Nanobody mutations against a winged helix-turn-helix regulator

A glutamate stood out on one helix of the target, its side chain met by two phenylalanines and an arginine from the starting nanobody. That target was a winged helix-turn-helix transcriptional regulator from a Chloroflexota bacterium. Every structure and outcome here was a computed prediction, and none was measured at the bench.

Target: MPKHSDSGGHHHLRSRDLQLPNDQELLNVIRIFQALSDLTRAKVIFALTQGERSVNEIAAIVGASPSSVSHHLRRLRDAGLVEYHRHGNQIFYSIEDVHIAAILEEAQHHTEHTQFSAVHRAKRK

Starting nanobody: QVQLAESGGGLVQAGGSLRLSCAASGRTEGLFYMGWFRQAPGKERDFVAGIFLFSGSTYYADSVKGRFTITRDNYKNTLYLQMDSLKPEDTAVYYCKGRSWDSREKRVEDVWGQGTLVTVSS

A model of the two together, with the target as the first chain:
């Protein structure tokens, strides 16, 4: 793929520099959005922004069976959105990294034009 | 652990300008949002302006649009609030806020600075 030539200065993007990402790159992006396109699965991942949780904890929070939550977590993990860690004999899930947290919060902010998103809350913890 | 330190507050006449700074230090690799809030006496803390650090998207409260500008310097760990055309109603303690992913605790955390007082005299 041609690189962008916008590192500052006189370079203009030539027409070939405006190429789309290749199909595989776009399919990887699509996988992320497909993983987030379910109400219960969205509840699961937003709960995980608040701390790591076991399957049973997530099930209680989102009002779904543990088996349903396990299915959703597998789909989120396959999309690279969540990871898991063992603490003793329990498995806890969490957001994959800072970039996933940022994507989720910016998307939430975009949809909440009325200004009460997490990033605009004034309350102290 | 992220720490935020504000500076640049002071006394200024109406119509004047000030620039506030917020320096972030500590484990800043998880920091993805920085913004400014203000609290006038007897009022709740209100949103002023903010930026998502990865996208660069900026947001402003209606009351400050066109007068206040958020910028970052080349180091990305310092946020500025340029305040122009200041009014007495801008008088408040200004707080820097960060949102950070704590990779050890596996959660998003709010971080607040100590605040810097801005007084705008009529």
């Amino acid at each position: 793929m041609p690189k962008h030539s916008d590192s500052g200065g006189h370079h203009h993007l030539r027409s070939r520099d405006l190429q789309l990402p290749n199909d595989q790159e776009l399919l990887n992006v699509i996988r992320i959005f497909q993983a987030l396109s379910d109400l219960t699965r969205a509840k699961v991942i937003f709960a995980l922004t608040q701390g790591e949780r076991s399957v049973n904890e997530i099930a209680a929070i989102v009002g779904a069976s543990p088996s349903s939550v396990s299915h959703h977590l597998r789909r989120l993990r396959d999309a690279g959105l969540v990871e898991y860690h063992r603490h003793g004999n329990q498995i806890f899930y969490s957001i994959e990294d800072v970039h996933i947290a940022a994507i989720l919060e910016e998307a939430q902010h975009h949809t909440e034009h009325t200004q009460f998103s997490a990033v605009h809350r004034a309350k102290r913890k | 652990q992220v720490q935020l330190a504000e500076s640049g507050g002071g006394l200024v006449q109406a119509g004047g300008s000030l620039r506030l700074s917020c320096a972030a230090s500590g484990r800043t690799e998880g920091l993805f949002y920085m913004g400014w809030f203000r609290q006038a006496p007897g009022k709740e803390r209100d949103f002023v302006a903010g930026i998502f650090l990865f996208s660069g998207s900026t947001y402003y409260a209606d009351s400050v649009k066109g007068r206040f500008t958020i910028t970052r310097d080349n180091y990305k760990n310092t946020l500025y609030l340029q305040m122009d055309s200041l009014k007495p109603e801008d008088t408040a303690v200004y707080y820097c806020k960060g949102r950070s992913w704590d990779s050890r605790e596996k959660r998003v955390e709010d971080v607040w600075g100590q605040g810097t007082l801005v007084t705008v005299s009529s």

Numbering ran sequentially along each chain, with no antibody scheme. The glutamate was target E105, and its partners were binder F32 in CDR1, F52 in CDR2 and R99 in CDR3. All mutations were in the binder, and each candidate was compared with the best so far, the working design.

Candidate 1. Together, F54I, Y59F and R107E were predicted to reduce affinity greatly. Binder F54 had rested against target V98, H99 and A102, Y59 against target H109, and R107 against target Q50. The variant could not be placed reliably, so the lost ring, lost hydroxyl and reversed charge all remained possible causes.

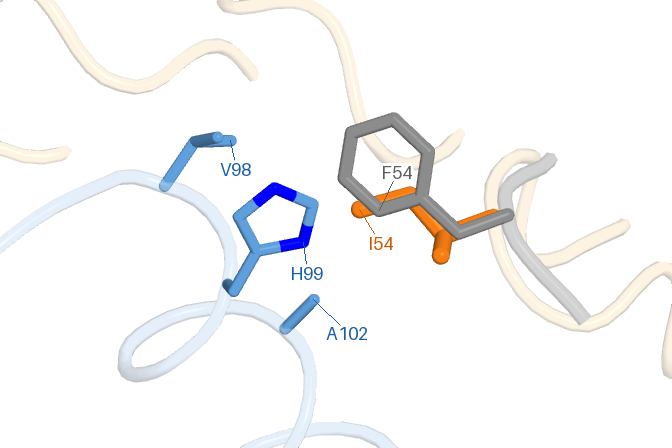
F54I is shown beside target V98, H99 and A102, with the old side chain gray, the new one orange and target residues blue. Only one of the repeated predictions is pictured each time, with dashes for its possible hydrogen bonds; the description keeps to bonds found in a majority of the models.

Candidate 2. Given W101F, E105L and V108I in CDR3, the variant was expected to surpass the working design in binding. The smaller ring at 101 kept target I95, D97 and V98 and added A101. Binder I108 preserved a backbone hydrogen bond to target T49 and gained packing against T49 and A101, while binder L105 only grazed target G51 and E52. A closer hydrophobic fit was plausible, though no mutation was isolated. All three were carried forward.

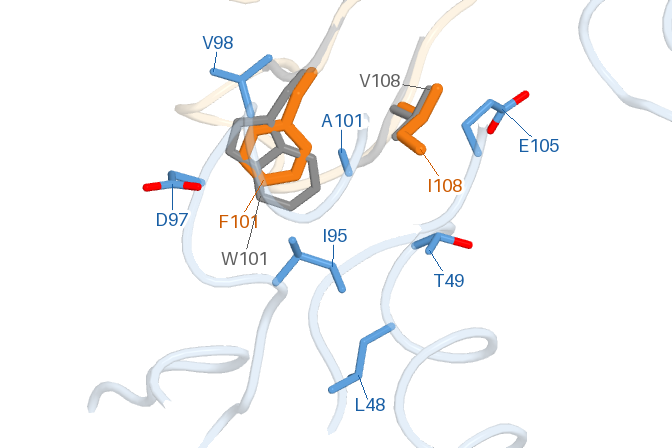
W101F and V108I are shown with target T49, I95, D97, V98 and A101.

Candidate 3. The D110S mutant was predicted to bind more avidly than the working design. The CDR3 aspartate had only brushed target R124, and serine found no lasting partner. The pose shifted, separating binder Y33 from target V119 and binder F37 from target H120 and R121. These contacts did not explain the gain. D110S was kept.

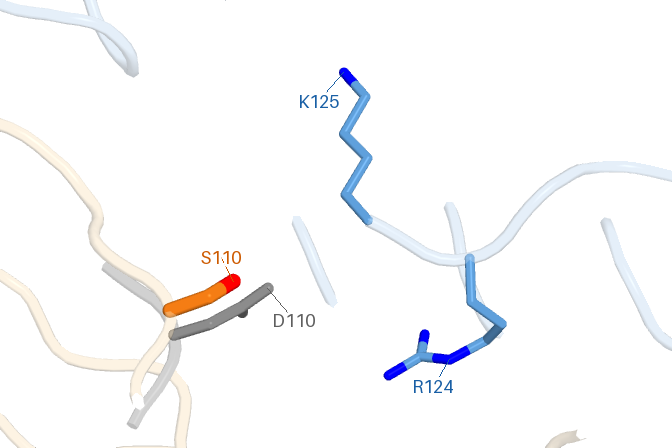
D110S is shown near target R124 and K125.

Candidate 4. For Y33D, R99P and F101K, the computed outcome was strongly negative for binding. Proline removed the salt bridge to target E105, and lysine gave up the ring's packing around target I95 and V98. The nanobody adopted a different pose, with its CDR1 D33 paired with target R53 but close to the like charge of target E57. Losing two CDR3 anchors probably contributed.

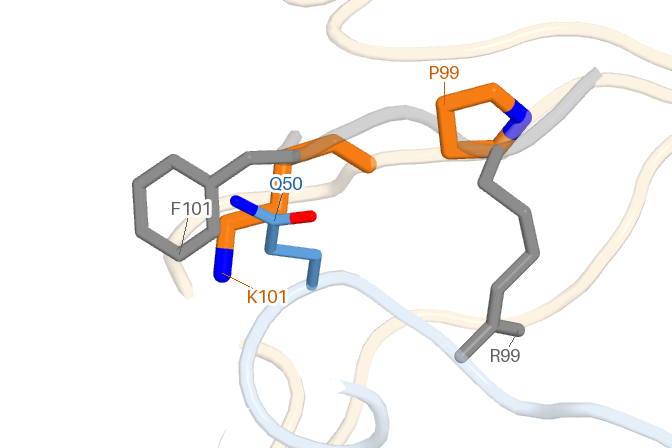
F101K and R99P are shown near target Q50, with the old binder laid onto the new pose.

Candidate 5. The S110F substitution lowered predicted affinity. Where serine had made no steady contact, phenylalanine merely skimmed target E105, which binder I108 now also met. A large hydrophobic ring with so little to cover may have been a poor match for this position.

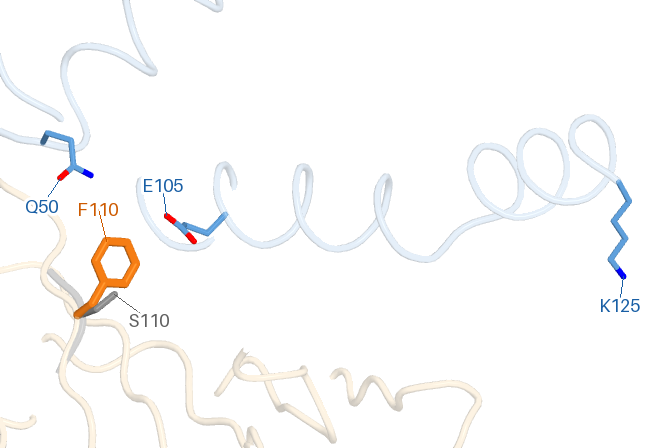
S110F is shown with target Q50, E105 and K125.

Candidate 6. With F52L, S57K and R107Y, the variant was expected to fall far short of the working design in binding. Binder F52 had lain across target E105, E106 and H109, S57 had hydrogen bonded to target E106, and R107 had met target Q50. No dependable pose emerged, so damage to the fit of CDR2 along the helix could only be inferred.

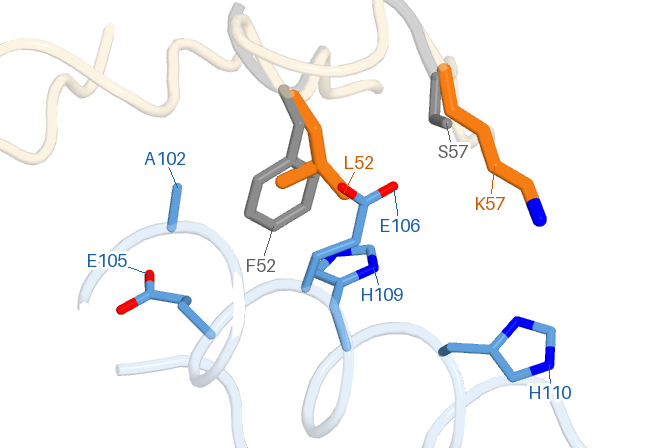
F52L and S57K are laid onto the earlier pose beside target E105, E106 and H109.

Candidate 7. The I108V mutant was modelled as binding about as well as the working design. Valine lost the packing against target T49 and A101 but retained the backbone hydrogen bond to T49. The extra methyl group apparently mattered little, which suggested that candidate 2 owed more to its other mutations. Binder I108 stayed.

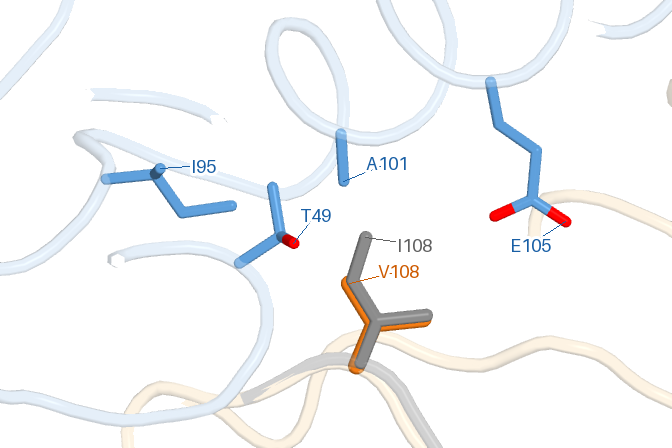
I108V is shown with target T49, I95, A101 and E105.

Candidate 8. Y33Q, F54M and L105R gave a negative computed result for binding. Methionine still reached target V98, H99 and A102, while binder positions 33 and 105 lost only glancing contacts. Elsewhere, binder I108 gained target E105, but binder S57 and Y59 both lost hydrogen bonds to target E106. A disturbed CDR2 was a reasonable explanation, though no single mutation could be blamed.

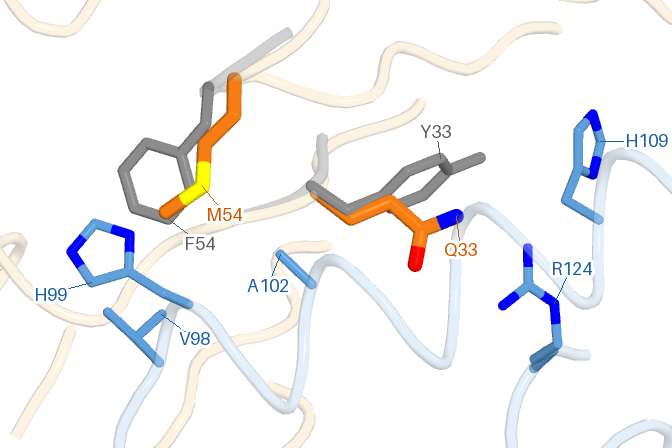
F54M and Y33Q are shown with target V98, H99, A102 and H109.

Candidate 9. The K106Y substitution in CDR3 was predicted to weaken affinity. Lysine had formed a salt bridge with target E83 and leaned on target S94. Tyrosine touched target E52, H85, S94 and E96 and made a backbone hydrogen bond with target G51. On this acidic patch, broader contact seemingly could not replace the positive charge.

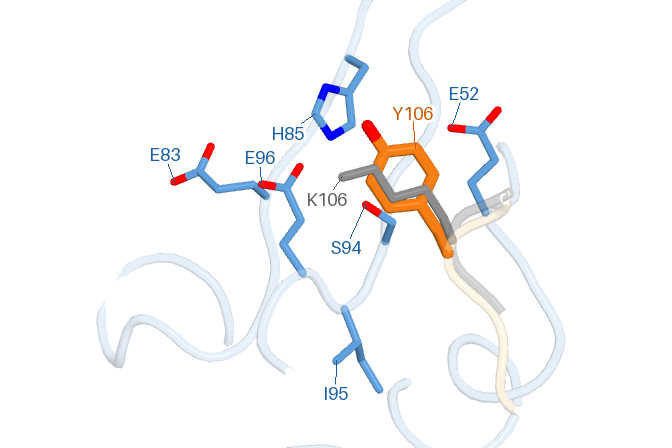
K106Y is shown among target E52, E83, H85, S94 and E96.

Candidate 10. Given S55Y, the variant was expected to trail the working design in binding. The CDR2 serine had hydrogen bonded to target E106, whereas tyrosine made no stable contact. Both carried a hydroxyl, but the long ring probably held it too far out to meet the carboxylate.

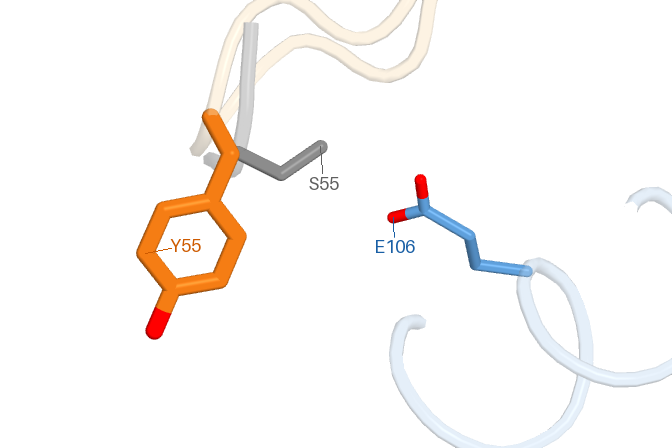
S55Y is shown beside target E106.

Candidate 11. The F32Y, S55K and S57R mutant was predicted to bind far less avidly than the working design. Binder F32 had nestled against target V98, A101, A102 and E105, and both serines had bonded to target E106. The variant had no trustworthy pose. Long cations might seem suited to a glutamate, but they may have lacked room, and the new hydroxyl at 32 was also suspect.

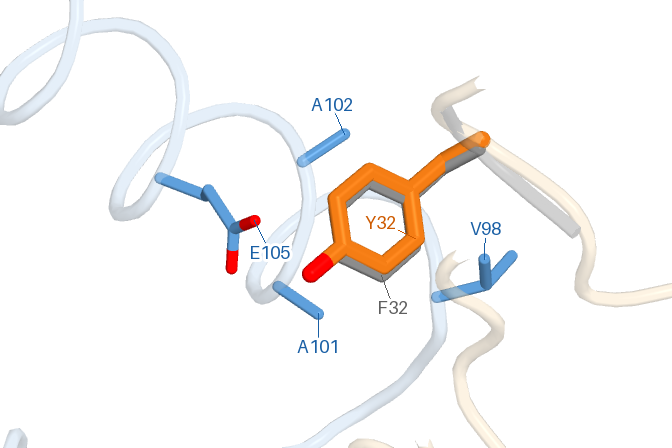
F32Y is laid onto the earlier pose beside target V98, A101, A102 and E105.

Candidate 12. For F32Y, Y59F and S110Y, the computed effect on binding was sharply negative. Binder Y32 gained a hydrogen bond to target E105 but lost target A101. Binder F59 stayed against target H109 and H113, without the hydroxyl that had bonded to target E106. Binder Y110 only grazed target E105, as phenylalanine had in candidate 5. Any of the three could have contributed.

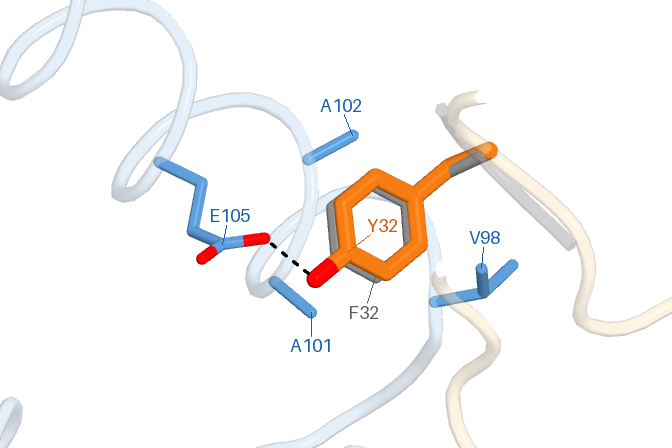
F32Y is shown with target V98, A101, A102 and E105.

Candidate 13. The F101Y, D102N and S103Y substitutions in CDR3 enhanced predicted affinity. Binder Y101 retained the ring's packing and added a hydrogen bond to the backbone of target I95. Where serine had been idle, binder Y103 settled against target D97 and V98 and bonded to the V98 backbone. Binder position 102 still had no steady contact, and binder K106 gained packing against target E52. The tyrosines offered the likeliest explanation, although neither was tested alone. All three mutations were carried forward.

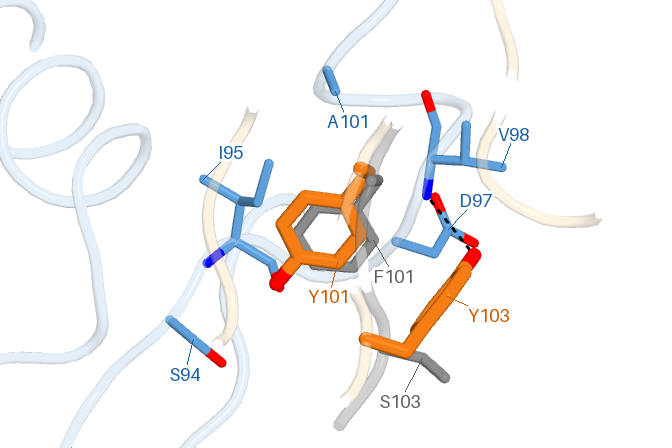
F101Y and S103Y are shown with target S94, I95, D97, V98 and A101.

Candidate 14. With L31F, F32G and S55E, the variant was expected to fall well below the working design in binding, a large loss. Binder L31 had scarcely reached target V98. Glycine removed the neighbouring ring that had lain on the helix, and S55E put an acid in place of a hydrogen bond donor to target E106. A cavity and charge repulsion were plausible, but there was no reliable pose to confirm either.

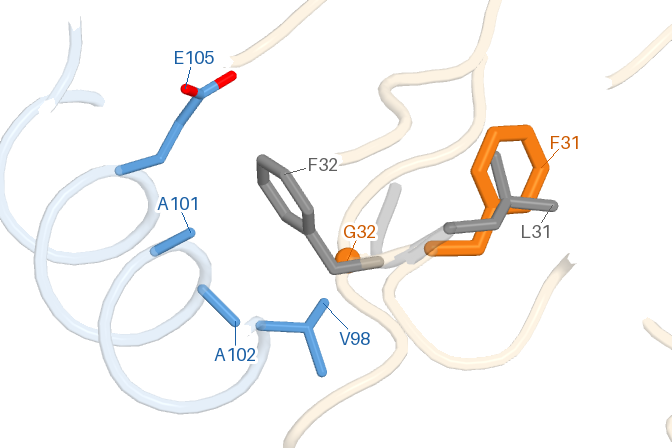
F32G and L31F are laid onto the earlier pose beside target V98, A101, A102 and E105.

Candidate 15. The F54P, Y59W and Y103S mutant was modelled as binding much less avidly than the working design. Proline kept target A102 but lost V98 and H99. Tryptophan spread over target H109, H110 and H113 without bonding to E106, and serine surrendered target D97 and V98. Binder R99 also lost its packing against target E105. Losses across CDR2 and CDR3 probably added up.

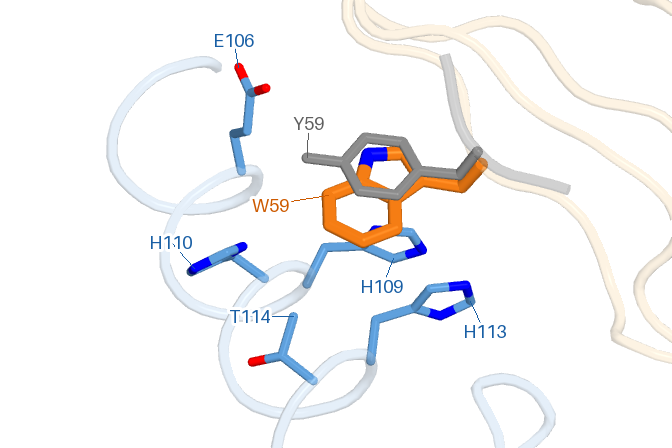
Y59W is shown with target E106, H109, H110, H113 and T114.

The best design overall was candidate 13, with a confidently modelled interface and far better predicted binding than the start. It carried W101Y, D102N, S103Y, E105L, V108I and D110S.

Final nanobody: QVQLAESGGGLVQAGGSLRLSCAASGRTEGLFYMGWFRQAPGKERDFVAGIFLFSGSTYYADSVKGRFTITRDNYKNTLYLQMDSLKPEDTAVYYCKGRSYNYRLKRIESVWGQGTLVTVSS

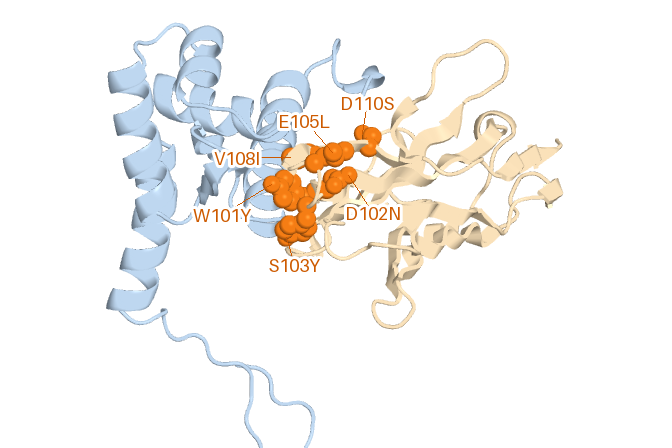
The final complex is shown with the target pale blue, the binder pale orange and side chains that differ from the start as orange spheres.

What did this target want from a binder? The predictions favored phenylalanines at binder 32, 52 and 54, covering the helix from target V98 to H109, and hydroxyls at binder S55, S57 and Y59, gathered around target E106. They favored positive charges at binder R99 and K106, facing target E105 and E83, and tyrosines at binder 101 and 103 that combined packing with hydrogen bonds to the target backbone. Binder 108 accepted valine or isoleucine, and 110 did best with a small serine. Single mutations argued against aromatic rings at binder 55, 106 and 110. Combined mutations argued, less conclusively, against replacing the three phenylalanines, removing R99 or the Y59 hydroxyl, and putting charged side chains at binder 55, 57 or 101.